Mutating a minibinder against an Oscillospiraceae poly(A) polymerase

The target was a poly(A) polymerase from Oscillospiraceae, possibly just one domain of it.

Target sequence: MKLYHFTVGELAALMERVKGNVALIMEDGVAFAINSKLSQLYALRMLMNQSPDGYLSPELRVEDPKDRELILSYLMQRCSRVSGWAS

Starting design: MSKFMSKEELEKFLENDMEIILKNFFRKNVKSKSPEARRRYKTLVKEFDKLKKEAIKEYEEENQ

Here is the predicted structure of the unmutated complex.
Amino acid sequence: MKLYHFTVGELAALMERVKGNVALIMEDGVAFAINSKLSQLYALRMLMNQSPDGYLSPELRVEDPKDRELILSYLMQRCSRVSGWAS
Amino acid sequence: MSKFMSKEELEKFLENDMEIILKNFFRKNVKSKSPEARRRYKTLVKEFDKLKKEAIKEYEEENQ
């Protein structure tokens, strides 16, 4: 699943709530697990390098269906509050 | 990644890595940019610091 325009804090907070494996999908298709805070910090080096404005747009492999539902619910709530998106 | 680093070694590694990330973001986006970019930089500093502290705590728990 692809996330759009996330802060570092939002991504970290979501990862605290997930129960199963979540991996960042790299541009070459390699999966890198980001369940731990340490692994998230390593992933951020690459994500921030590609970020023009300090927001993240990671592509995630979320293995647990319950975790996918949690993230989608968060996205729906977030989407209803987003104004001034995209410049 | 490192499984046998001391807490202090991990903390120094993370501080250095965070400094590199934040310095690069500042140079690319904040130095010549809008008040919004400056606010994002300040927020990023706080978010990285929190994540660093949590990562160190996790590492200690895993190496118990």

The starting design, a 64-residue minibinder, laid two helices against the target. From the first, F13, L14, I21 and F25 rested along the target's L38, L41, Y42, R45, M48 and G54, while D17 formed a salt bridge with the target's R45. From the second, L44, F48 and L51 covered a hydrophobic patch comprising the target's V8, L41, L44 and M48. Binder E47 hydrogen-bonded to the backbone of target G9, and binder E54, A55 and E58 gathered around target K37.

All structures and effects on binding described here were computed, not measured. Each step mutated the incumbent, the leading design at that point, and was compared with it.

Step 1. With L14V and E47Q together, the binder was predicted to bind more weakly, and the starting design stayed. Binder L14 had lain against the target's L38 and L41, and binder E47 against its V8 and G9. The variant could not be placed reliably on the target. Valine's shorter reach may have loosened the hydrophobic contact, but the two mutations could not be judged separately.

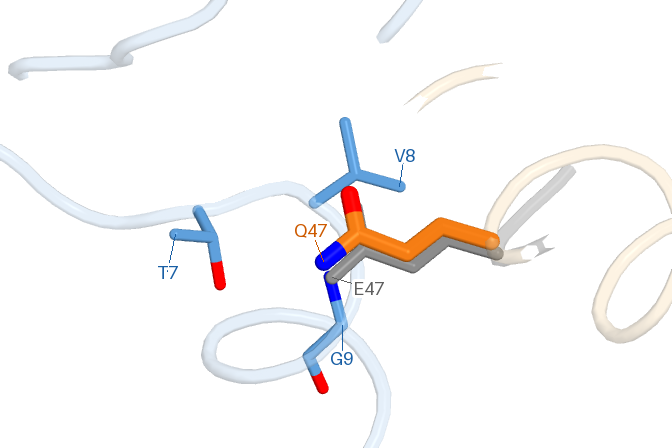
E47Q near the target's T7, V8 and G9, with the old side chain gray, the new one orange and target residues blue. Throughout, dashed lines are the polar contacts of just the one model drawn; only those that persist from model to model count as bonds in the text.

Step 2. R40P and L51M also gave weaker predicted binding and were discarded. In the second helix, R40 had touched the target's Y55, and L51 its K37 and L41. No dependable pose emerged for the variant. Proline disrupts helical hydrogen bonding and methionine is more flexible than leucine, so either could have contributed.

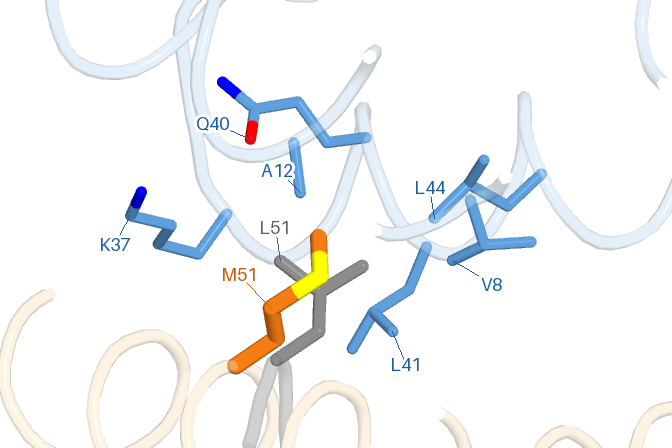
L51M among the target's V8, A12, K37, Q40, L41 and L44.

Step 3. N29T was predicted to tighten binding, and the variant became the incumbent. Late in the first helix, N29 had only grazed the target's loop residues P52 and D53, and threonine made no lasting contact. Its binder neighbour K28, however, gained a hydrogen bond to the backbone of target S51, suggesting an indirect benefit from the way the helix met the loop.

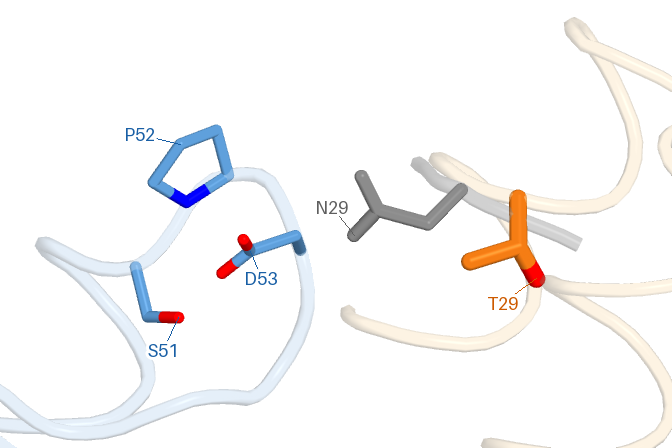
N29T beside the target's S51, P52 and D53.

Step 4. The D17F variant was predicted to bind much more weakly and was set aside. It gave up the first helix's salt bridge to target R45, and its position on the target became uncertain. A bulky ring unable to form hydrogen bonds probably suited this spot beside the arginine poorly.

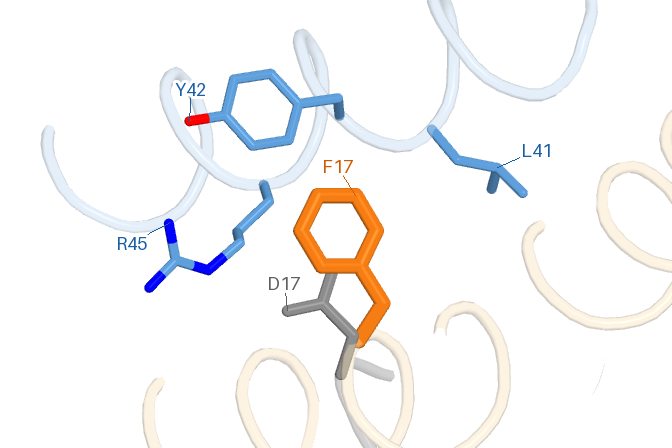
D17F with the target's L41, Y42 and R45.

Step 5. L44F left predicted binding about the same, so the incumbent kept its leucine. That second-helix residue had touched target M48, and phenylalanine also reached the target's V8 and L44. Binder D17 and M18 gained packing against target R45, and M18 against target L44. However, binder L14 left target L38, and binder K28 lost its bond to target S51. The gains and losses appeared to cancel.

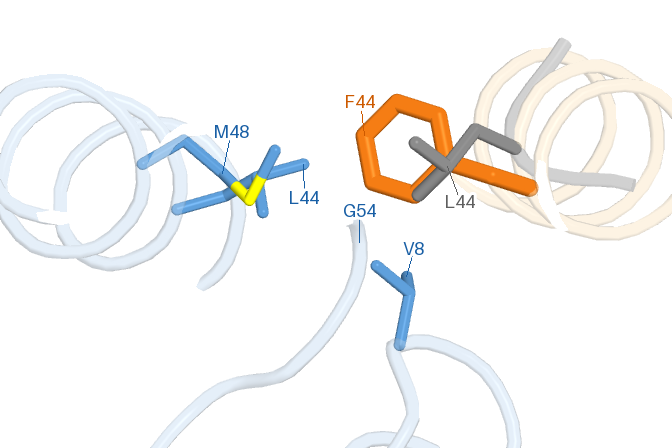
L44F near the target's V8, L44, M48 and G54.

Step 6. Predicted binding was far weaker with A55Q, which was not kept. The alanine, in the binder's second helix, had nestled against the target's K37 and L38, and the variant had no trustworthy pose. Where a methyl group already meets the target, there is probably too little room for a long polar side chain.

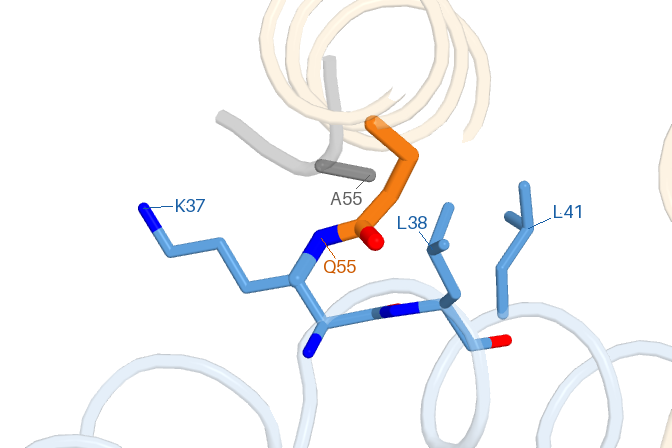
A55Q facing the target's K37, L38 and L41.

Step 7. Combining I21V with L51H produced a design predicted to bind much more weakly, and the incumbent stood. Binder I21 had leaned on the target's R45 and M48, and binder L51 on its K37 and L41. The variant could not be positioned with any certainty. Shortening one hydrophobic side chain and making the other polar plausibly weakened both helices' contacts, though their shares were unknown.

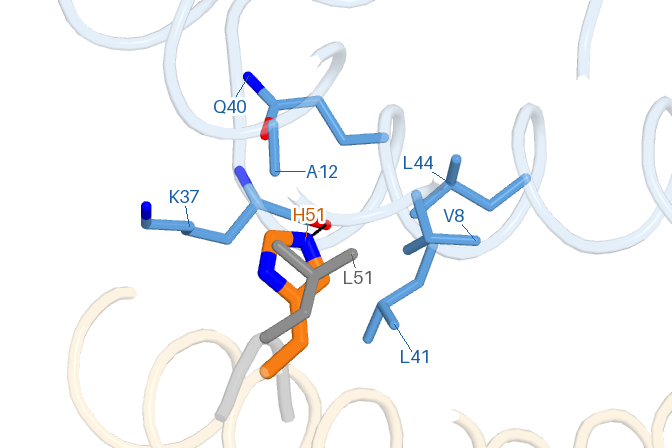
L51H among the target's V8, A12, K37, Q40, L41 and L44.

Step 8. L10F and K52L sharply weakened predicted binding and were dropped. Binder L10 in the first helix had only brushed target L38, as binder K52 in the second had target L41. Such marginal contacts did not explain why the variant lacked a reliable pose.

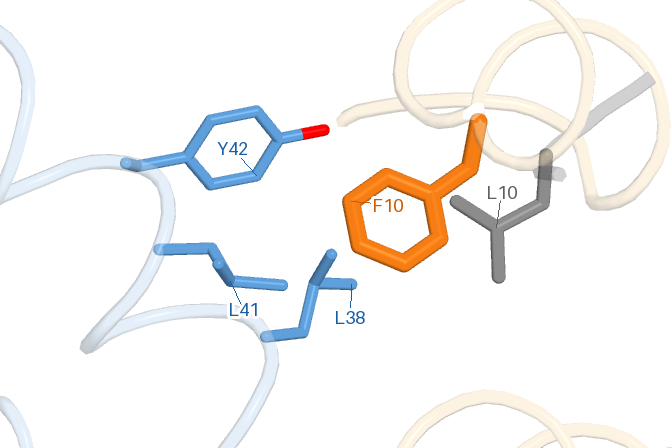
L10F with the target's L38, L41 and Y42, the variant laid onto the earlier design's pose.

Step 9. The binder carrying S2L was predicted to bind more tightly and took over as incumbent. Serine, in the binder's N-terminal loop, had made no sustained contact, whereas leucine settled against target Y42. Binder D17 also gained packing with target R45, while binder L14 lost target L38. Covering the tyrosine with a nonpolar side chain probably extended the interface usefully.

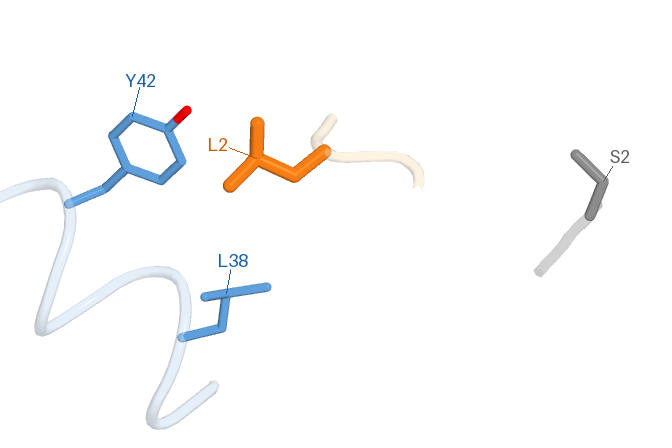
S2L near the target's L38 and Y42, the old binder laid onto the new pose.

Step 10. For L14A with R40Q, the prediction was much weaker binding, and neither was retained. Binder L14 had contacted target L41. Binder R40 had lain along the target's T7, G54 and Y55, hydrogen-bonding to the G54 backbone. The variant's pose was unresolved. Both replacements were shorter and may have fallen short of those partners, but neither position had been mutated alone.

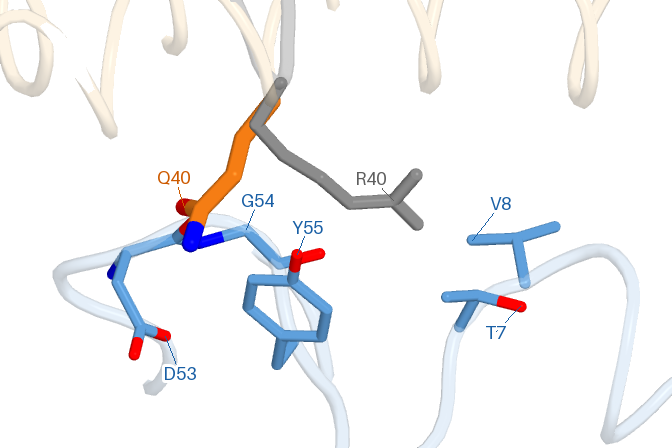
R40Q with the target's T7, V8, D53, G54 and Y55, the variant laid onto the earlier design's pose.

Step 11. I21S and K28R yielded a variant predicted to bind far more weakly, leaving the incumbent in place. Serine at binder position 21 still touched target R45 and added a hydrogen bond to target N49, but lost isoleucine's contact with target M48. Arginine at 28 kept lysine's bond to the backbone of target S51 but not that of N49. New packing by binder F48 on the target's L41 and R45, and by binder L51 on its A12, did not compensate. Lost hydrophobic bulk at 21 would fit step 7 too, although both steps involved a second mutation.

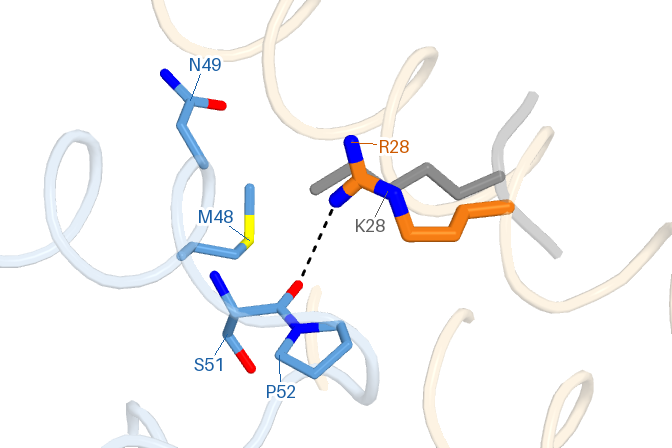
K28R beside the target's M48, N49, S51 and P52.

Step 12. With D17Q and E47Q, predicted binding was again much weaker, and the pair was rejected. Binder D17 had been salt-bridged to target R45, and binder E47 hydrogen-bonded to target T7 and the G9 backbone. No credible pose was found. Each mutation removed a negative charge and the first also lengthened the side chain, so the cause remained open.

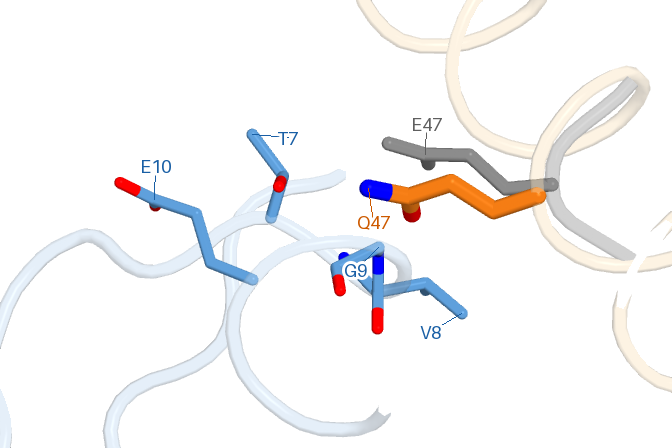
E47Q with the target's T7, V8, G9 and E10, the variant laid onto the earlier design's pose.

Step 13. D17S with F48L was predicted to bind more tightly, and both entered the incumbent. Serine stayed against target R45, replacing the salt bridge with a hydrogen bond. Binder F48 had pressed on the target's V8, L44 and M48, whereas leucine only skimmed V8, L41 and L44. Binder I21, N24 and K28 gained contact with the target's L44, M48 and S51, respectively, while binder L14, F25 and R40 lost their hold on its L41, D53 and T7. The smaller side chains may have let the helices resettle, though neither could be credited alone. Beside steps 4 and 12, this suggested that a small polar residue at 17 mattered more than a charge.

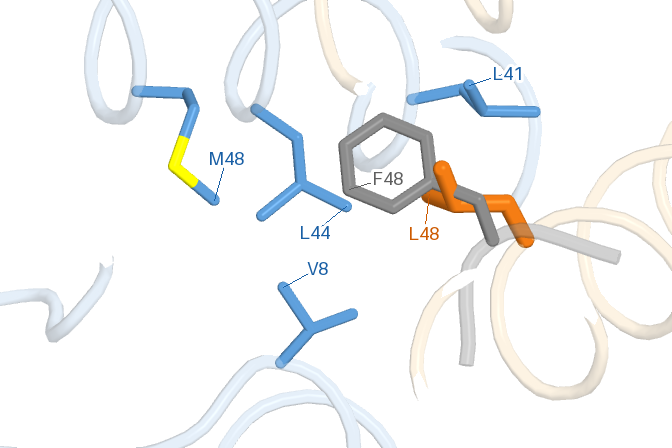
F48L among the target's V8, L41, L44 and M48.

Step 14. L14F made predicted binding much weaker and was not adopted. Binder L14 had by then been only lightly touching the target's L38 and L41, yet the variant could not be placed convincingly. With the valine and alanine variants, this hinted that leucine's size and shape suited the position, although only phenylalanine was tested alone.

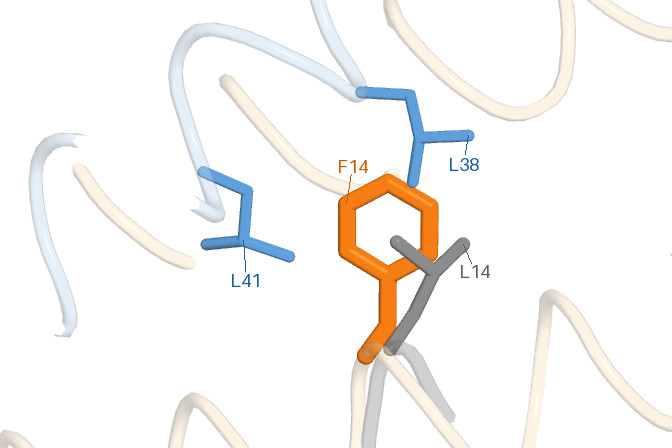
L14F facing the target's L38 and L41.

Step 15. Far weaker binding was predicted for F25W, so phenylalanine remained. In the first helix, F25 had bridged the target's M48 and G54, whereas tryptophan lay on D53 and G54. Binder L44 picked up target M48, but binder N24 lost it, and binder K28 lost its packing against target S51. The larger ring may have pushed this part of the helix out of place.

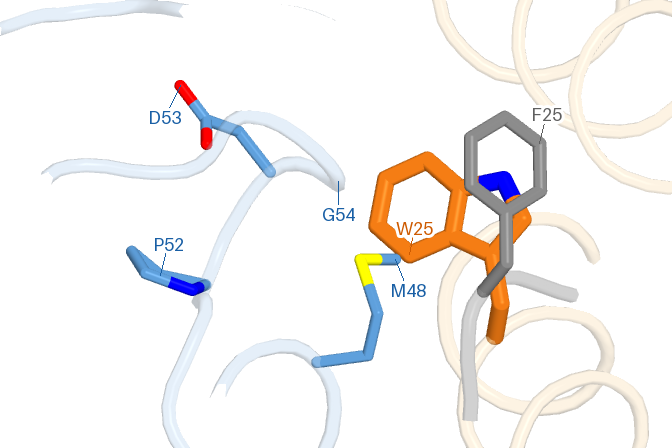
F25W near the target's M48, P52, D53 and G54.

Step 16. N16E and E47Q together were predicted to bind more tightly and were carried forward. Binder position 16 had no persistent target contact before or after. Glutamine at 47 kept its packing and backbone hydrogen bond with target G9 but let go of V8. Binder L14 and S17 gained target L41, and binder I20 gained target R45, while binder I21 and F25 left target M48 and F25 also left G54. These shifts did not clearly explain the improvement. They did show that this G9 bond needed no charge, and the outcome cautioned against blaming E47Q alone for steps 1 and 12.

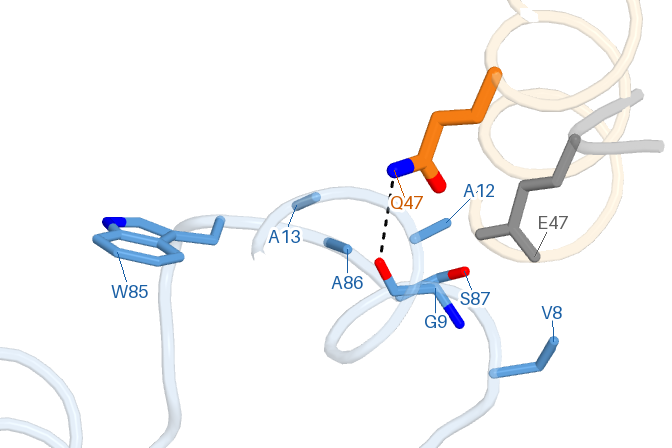
E47Q with the target's V8, G9, A12, A13, W85, A86 and S87.

Step 17. The pair I20T and T29N was predicted to bind more weakly, and the incumbent was retained. Threonine at binder position 20 still touched target R45, as isoleucine had. Binder T29 had come to rest on target G54, which asparagine hardly reached, while binder K28 gained contact with target P52. The result agreed with step 3 in favoring threonine at 29, though lost nonpolar surface at 20 may also have mattered.

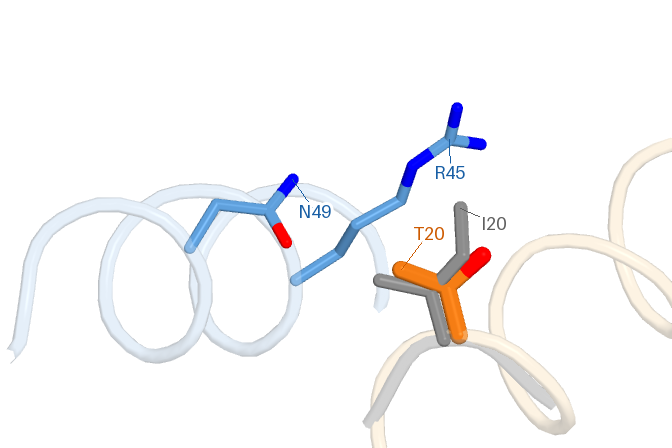
I20T beside the target's R45 and N49.

The best design was the incumbent from step 16, carrying S2L, N16E, D17S, N29T, E47Q and F48L. It had a confidently modelled interface and was predicted to bind far more tightly than the starting design.

Final design: MLKFMSKEELEKFLEESMEIILKNFFRKTVKSKSPEARRRYKTLVKQLDKLKKEAIKEYEEENQ

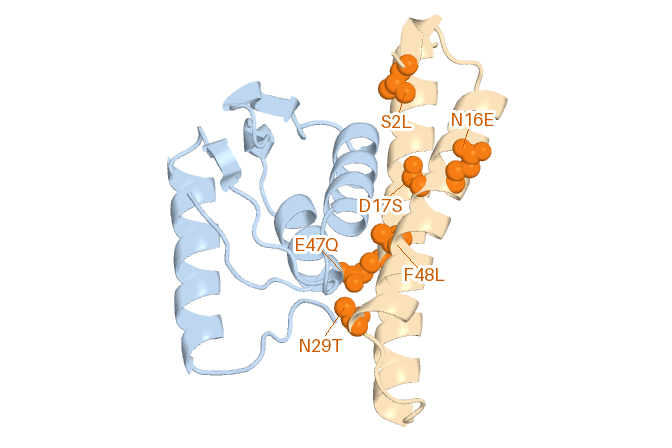
The final complex, with the target pale blue, the binder pale orange and side chains that differ from the start as orange spheres.

Overall, the predictions favored moderately sized hydrophobic side chains along the target's L38, L41, Y42, L44 and R45. In the final model, binder L2, L10 and F13 covered target L38, with F13 also on Y42. Binder L14, I21 and L51 met target L41, I20 and I21 lay along target R45, and binder L44 touched target V8.

Around these, the predictions favored well-placed polar groups: a small hydrogen-bonding residue at binder 17 for target R45, N24 for target N49, K28 for the target's M48 and S51 backbones, and Q47 for its G9 backbone. Threonine was preferred at 29, beside target G54. Binder E54 and K50 formed salt bridges with the target's K37 and E16, respectively, and binder E58 bonded to the K37 backbone, though these three positions were never varied.

The clearest thing to avoid was added bulk at binder 14, 17, 25 or 55, where single enlargements each greatly weakened predicted binding. Shrinking L14 or I21, or replacing R40 or L51, was also disfavored, but only in paired mutations that left the individual causes uncertain.